Substitutions in a minibinder against a GAD-related domain-containing protein

The surface covered by our binder belonged to a GAD-related domain-containing protein from Eubacteriales. It took in one side of a helix, several strands and the loops around them, offering aromatic and aliphatic side chains alongside exposed backbone. The binder was a helical miniprotein of 75 residues. Nothing here rests on a binding measurement: every structure and every effect was predicted.

The target sequence: MNTVALQDFQSYAKVNDNVINKFKNKISKTLLKIWQNYGLGTFMNGYIKVINPDDYQSIIDNTYFPYKDAVPIFVTAFGDIITLESGEYISIMYFRYGKCELMLKDFDFF

The starting binder: SRKEELKAELEEYADEFNPDSADLLFQAIEKYAETAKDKEAHLAAYEFLLEQVKKAGKTELAKKVEAELKKVEAQ

The predicted pose of the binder on its target:
């Protein structure tokens, strides 16, 4: 796992065991390691926040993007929501632009 | 400052803003702020959103955004 992007991580909380148990079979091994080693917090100079998916599920449920297995995992300072789908597909919901884009393999930080 | 850097990033692409999803953007920014105390990013995001919804003529949403911005400024 490449940890260069996480050099400036600022934690505000640990991920509770209840949250880990709830999502461990729905997220990637890389995100699980981030949760266990770093917790909830920010990185990339505050631009990206590692979030508890339960805090963002209502927004995901109210979007026009009908992916059943989308787990919100990151949010940006610009209000973009990054989701993990079926444990392997990364998407970015750009509410600023009203669109969603798939990002299948180019982010090392998940 | 970090607020100024974040706001400059947002302003660089302001012409691509889509007002049709502004309500969802407001919700996402509110949620960003709830789980981490990041005043500088919160100010930048709300200031940008307020400017964009005013330009788009979304008066009702602008009032809501301005109210939240004032709360953050008072912290």

Each step made one or more substitutions in the parent sequence, meaning the best design up to that point. Substituted residues always belong to the binder, and the residues they touch belong to the target.

We began with R2→Y + K31→D + A41→I, one substitution in each helix. R2 had hydrogen-bonded to the backbone of target N45, K31 had rested against Y56 and I59, and A41 had grazed A77. Predicted affinity decreased. The variant could not be placed reliably on the target, so there were no new contacts to explain why.

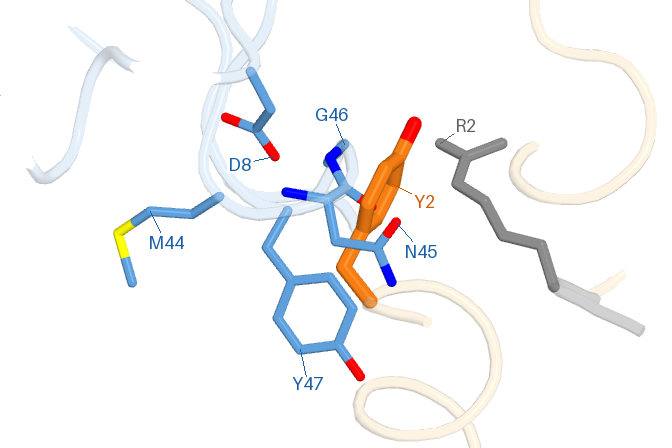
R2→Y laid onto the parent's pose near target N45, G46 and Y47, with the old side chain gray, the new one orange and target residues blue. Dashes in these pictures mark polar contacts in a single prediction; a bond that most other predictions lack is treated as absent in the text.

Next came E9→L, where the first helix brushed target F78. This was predicted to be damaging, and the binding pose became uncertain. Having an aromatic neighbor was apparently not enough to make leucine suit this position.

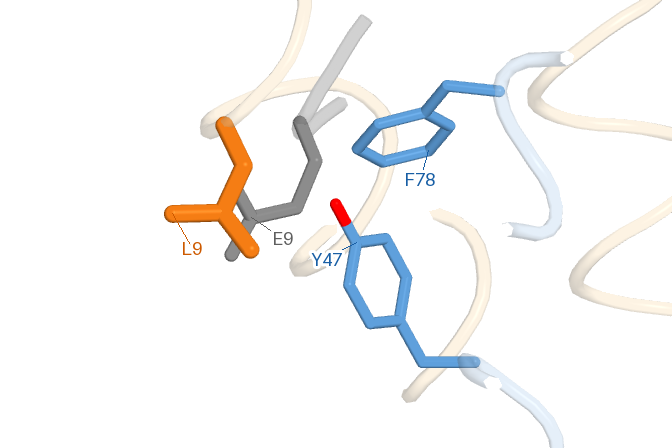
E9→L beside target Y47 and F78.

K31→N replaced the second-helix lysine that lay against target Y56 and I59. The variant was inferior by the score and lacked a dependable pose. Lysine's long hydrocarbon stem may have covered those side chains better than a short, polar asparagine could.

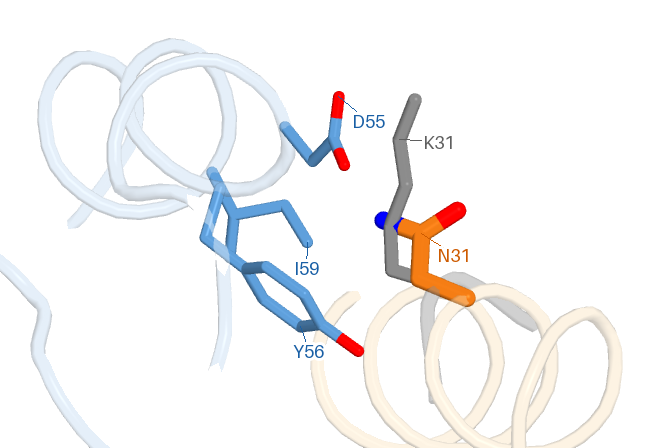
K31→N with target D55, Y56 and I59.

In L6→I + E16→V + K31→L, the old residues had touched target F78, Y97 and the Y56 and I59 pair, respectively. The combination was predicted to be damaging. No convincing complex emerged, and the loss could not be assigned to any one substitution.

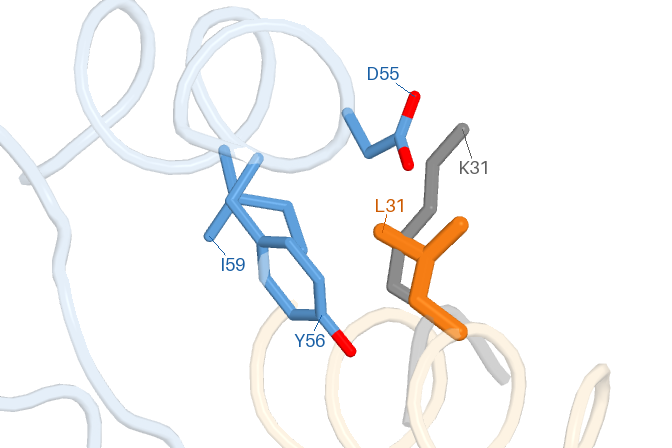
K31→L near target D55, Y56 and I59.

S21→D changed the loop before the second helix, where serine had touched target F95 and hydrogen-bonded to its backbone. Predicted affinity increased, and this became the parent sequence. Aspartate lay against target Y64 and hydrogen-bonded to it, while binder L24 reached I59. These gains presumably outweighed the losses, which included the backbone bond from binder N18 to target R96.

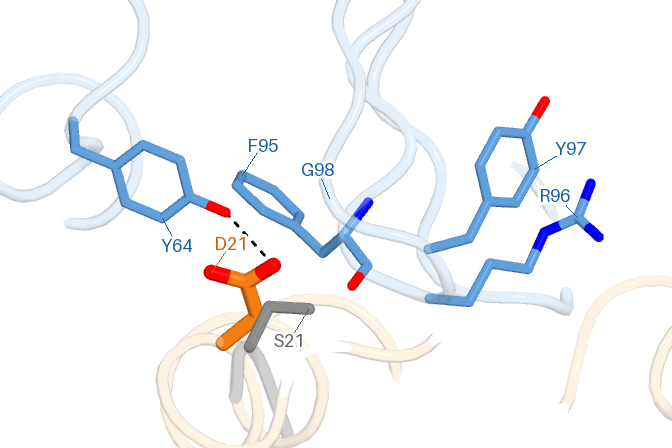
S21→D among target Y64, F95 and R96.

Q27→L + A41→W altered a second-helix contact with target I59 and a third-helix position just within reach of A77. The pair was far inferior by the score, with no trustworthy pose. Tryptophan may have been too bulky, although it was not tested alone.

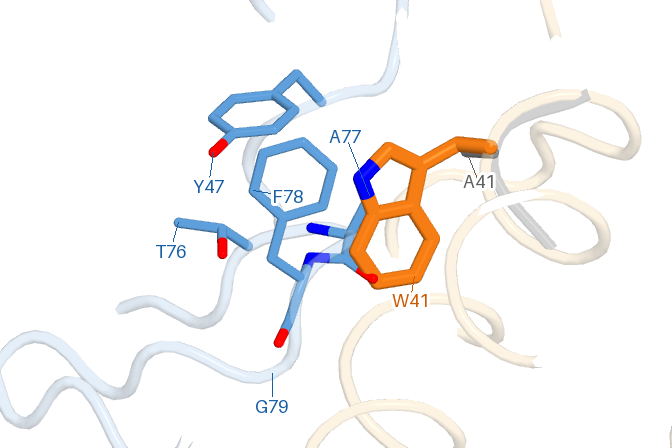
A41→W laid onto the parent's pose near target Y47, A77 and F78.

A28→V enlarged a second-helix residue that sat on target G79 and I81. Predicted affinity decreased. Valine additionally reached I59 and F95, but binder L24 lost target N62 and binder Q27 lost I59, suggesting that the extra bulk shifted its neighbors in this background.

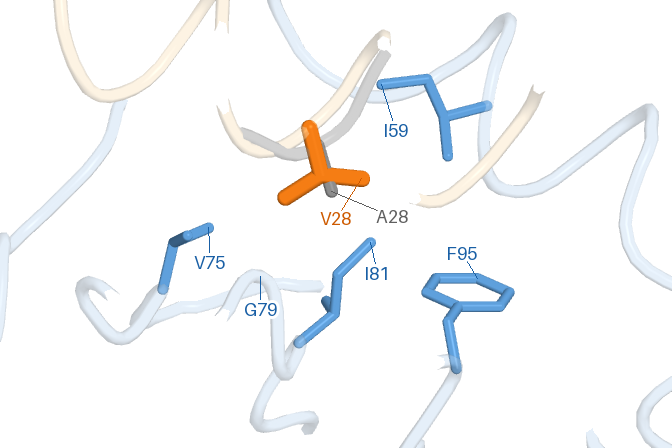
A28→V facing target I59, G79, I81 and F95.

With L6→F + A41→L, we changed a leucine resting on target F78 and the alanine near A77. The result was inferior by the score. Phenylalanine touched Y47, A77 and F78, and the new leucine also met Y47, so the added contacts did not explain the decline.

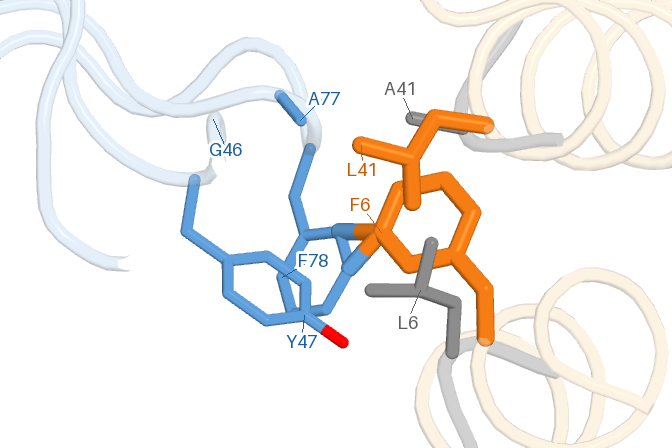
L6→F + A41→L around target Y47, A77 and F78.

The next step was D21→S + A28→V + Y32→F. D21 had bonded to target Y64, and A28 had touched G79 and I81. Y32, in the second helix, had lain against K49, V75, T76 and A77 while bonding to the G46 backbone. Together, the substitutions were predicted to be advantageous, and all were carried forward.

Serine recovered its bond to target F95, and binder N18 again paired with the R96 backbone. Valine added I59 and F95, while phenylalanine gave up the G46 bond and gained Y47. Since valine alone had been unfavorable, its effect may have depended on its companions, or they may simply have outweighed it.

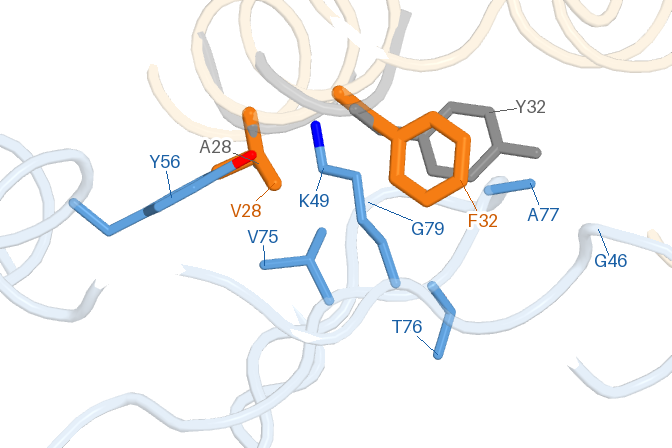
Y32→F + A28→V with target K49, V75, A77 and G79.

F17→Y + F32→I changed a loop residue lying on target R96 and the ring beside K49 and V75. Predicted affinity decreased sharply, and no reliable pose remained. Isoleucine branches close to the backbone and may have fitted this helix poorly, but the added hydroxyl at position 17 could also have been responsible.

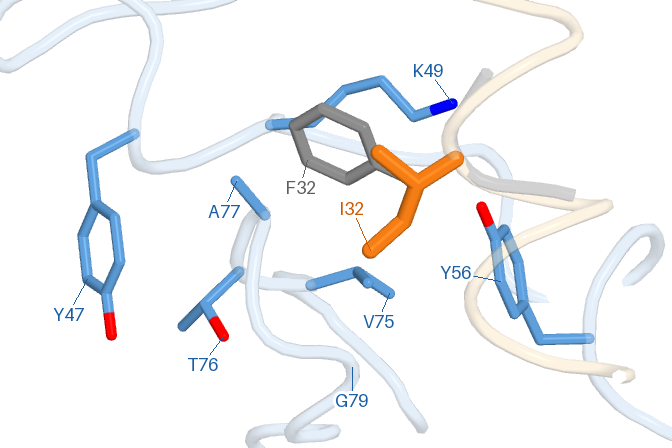
F32→I laid onto the parent's pose near target K49, Y56 and V75.

Then came E9→L + L25→W + F32→V. E9 had touched target F78, second-helix L25 had covered G79, F95 and R96, and F32 had spanned Y47, K49 and V75 through A77. This set was predicted to be damaging. Tryptophan kept its predecessor's partners and bonded to the F78 backbone, but L9 made no lasting contact and V32 retained only V75. E9→L was a plausible contributor, having been unfavorable alone.

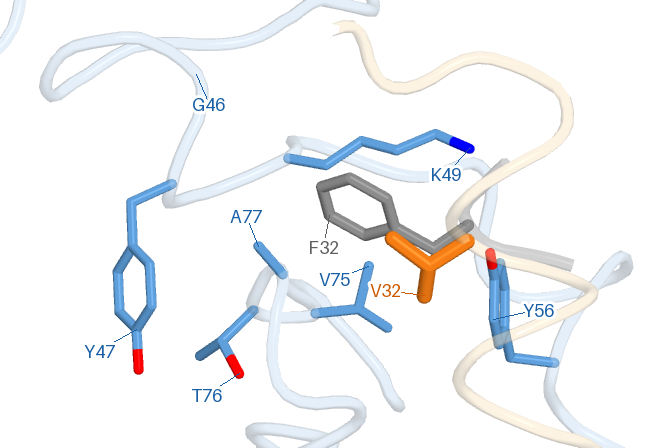
F32→V near target Y47, K49 and V75.

R2→A + Y13→V + E16→D shortened three first-helix side chains. R2 had bonded to the backbone of target N45, and the other two had leaned on Y97. By the score, the variant was far inferior. Its placement was unresolved, though the shorter residues may have fallen out of reach of the target.

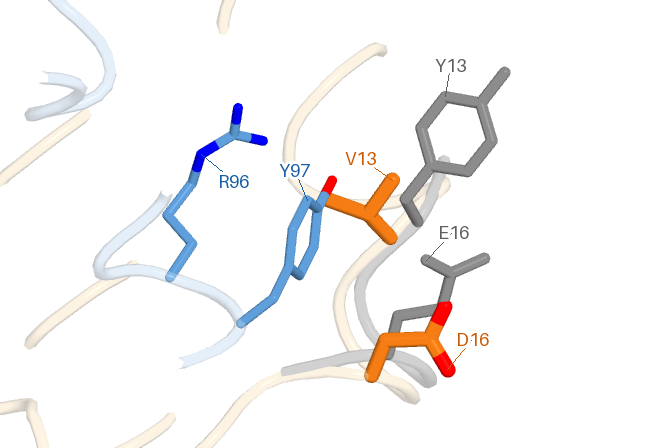
E16→D + Y13→V beside target R96 and Y97.

R2→K + L10→N replaced the same arginine and a first-helix leucine touching target F78 and R96. A large decrease in predicted affinity followed, without a credible pose. Putting polar asparagine into a hydrophobic contact was a likely cost, though the lysine's share was unknown.

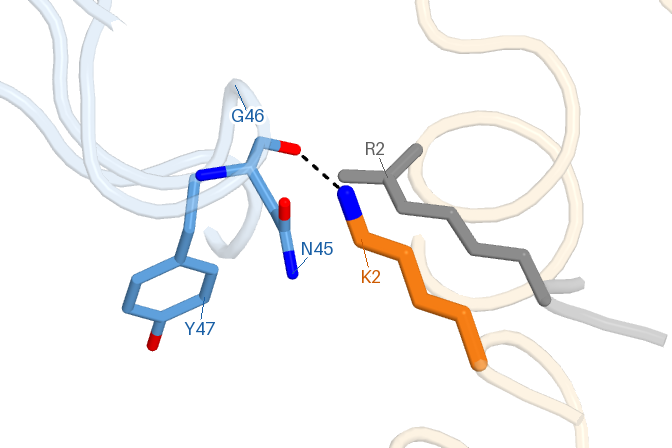
R2→K near target N45, G46 and Y47.

In Y13→T + A45→Q, the tyrosine had rested on target Y97 and the third-helix alanine had scarcely reached A77. This pair was superior by the score and became the parent sequence. Threonine kept Y97 and hydrogen-bonded to R96, glutamine bonded to the A77 backbone, and binder E9 gained a bond to target Y47. Better polar pairing probably helped, but neither substitution could be credited separately.

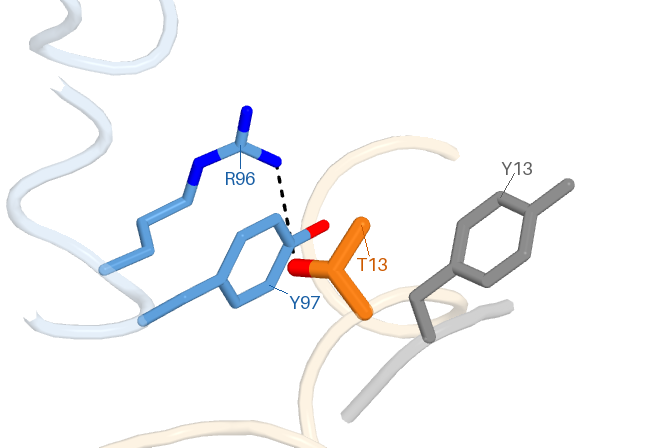
Y13→T with target R96 and Y97.

N18→F + S21→V + F32→E replaced two loop residues that bonded to the target backbone from F95 to G98, plus the ring against K49 and V75. It was predicted to be severely damaging. Glutamate formed a salt bridge with K49, and position 18 kept its backbone pairing with R96, but the loop's other bonds disappeared. Nonpolar side chains cannot make them, which may explain part of the loss.

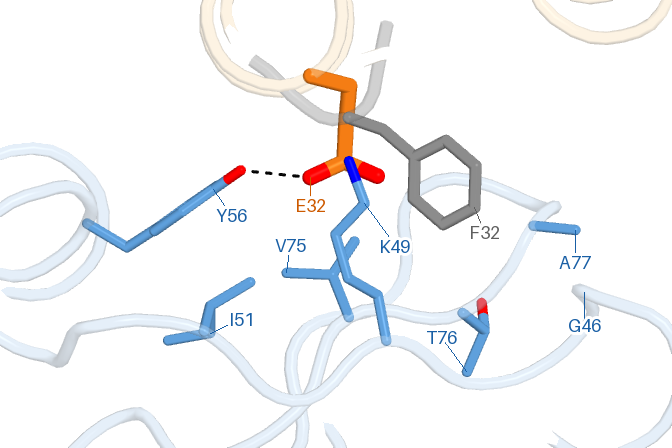
F32→E among target K49, Y56 and V75.

For L6→K + L24→F + K31→N, the old partners were target Y47, A77 and F78 for L6, T63 and F95 for L24, and D55 and Y56 for K31. Predicted affinity decreased greatly. Phenylalanine added N62 and asparagine bonded to the D55 backbone, while K6 bonded to the N45 backbone but left A77 and F78. Lost hydrophobic cover may have mattered, as may K31→N, previously unfavorable alone.

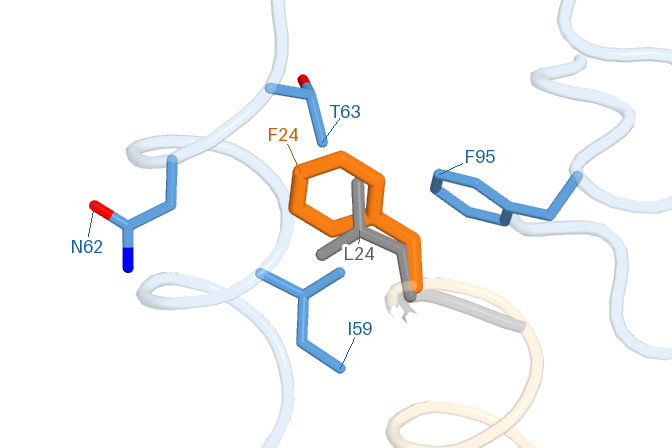
L24→F beside target N62, T63 and F95.

T13→F + E16→R + F32→G changed two neighbors of target Y97 and the ring covering K49 and V75 through A77. The combination was predicted to be tolerated, ranking about level, and the parent sequence stayed. F13 and R16 still touched Y97, whereas glycine only skimmed K49 and Y56. Either the ring was dispensable or the other substitutions compensated.

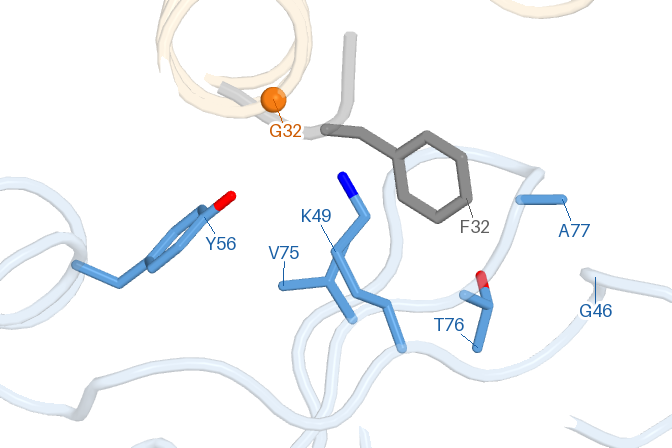
F32→G near target K49, Y56 and V75.

F32→A, on its own, trimmed that ring beside target K49 and V75 to a methyl group. Predicted affinity increased, and the substitution was kept. The alanine backbone bonded to K49 and Y56, binder T35 gained a backbone bond to K49 as binder K31 lost one, and binder A36 met target Y12. A small, helix-friendly residue probably let this end of the helix and the following loop settle against the target.

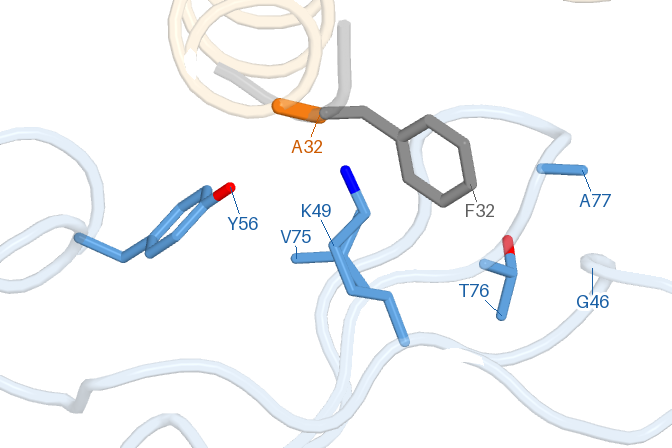
F32→A with target K49, Y56 and V75.

That gave the best design overall, far superior to the start by the score and with a confidently modelled interface. Its net substitutions were Y13→T + A28→V + Y32→A + A45→Q.

The final sequence: SRKEELKAELEETADEFNPDSADLLFQVIEKAAETAKDKEAHLAQYEFLLEQVKKAGKTELAKKVEAELKKVEAQ

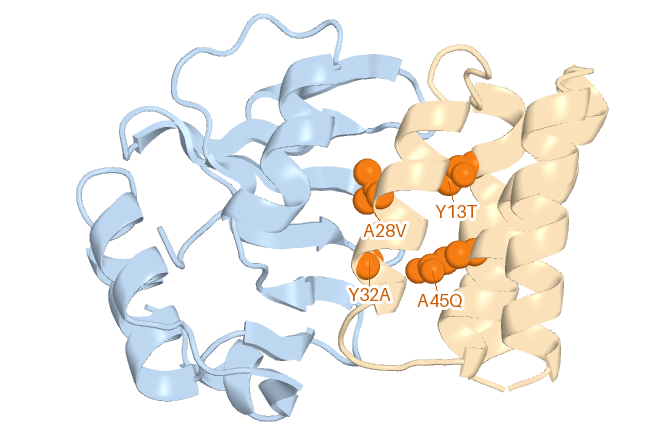
The whole final complex, with the target pale blue, the binder pale orange and side chains that differ from the start as orange spheres.

So what did this target want? The predictions favored moderately sized hydrophobic residues: binder L6 and L10 on target F78, and binder L24, L25 and V28 around target F95, though valine gained its place only in combination. Around these, they favored polar partners: binder E9 for target Y47, T13 for R96, Q45 for the A77 backbone, and N18 and S21 for the backbone from F95 to G98. The best design also kept long side chains at binder R2, E16 and K31, reaching target N45, Y97 and Y56, respectively. At position 32, alanine was preferred to phenylalanine.

The predictions argued directly against leucine at binder position 9 and asparagine at 31. More tentatively, because these came only in combinations, they disfavored bulk at 41, polar residues at 6 and 10, nonpolar residues at 18 and 21, and isoleucine, valine or glutamate at 32.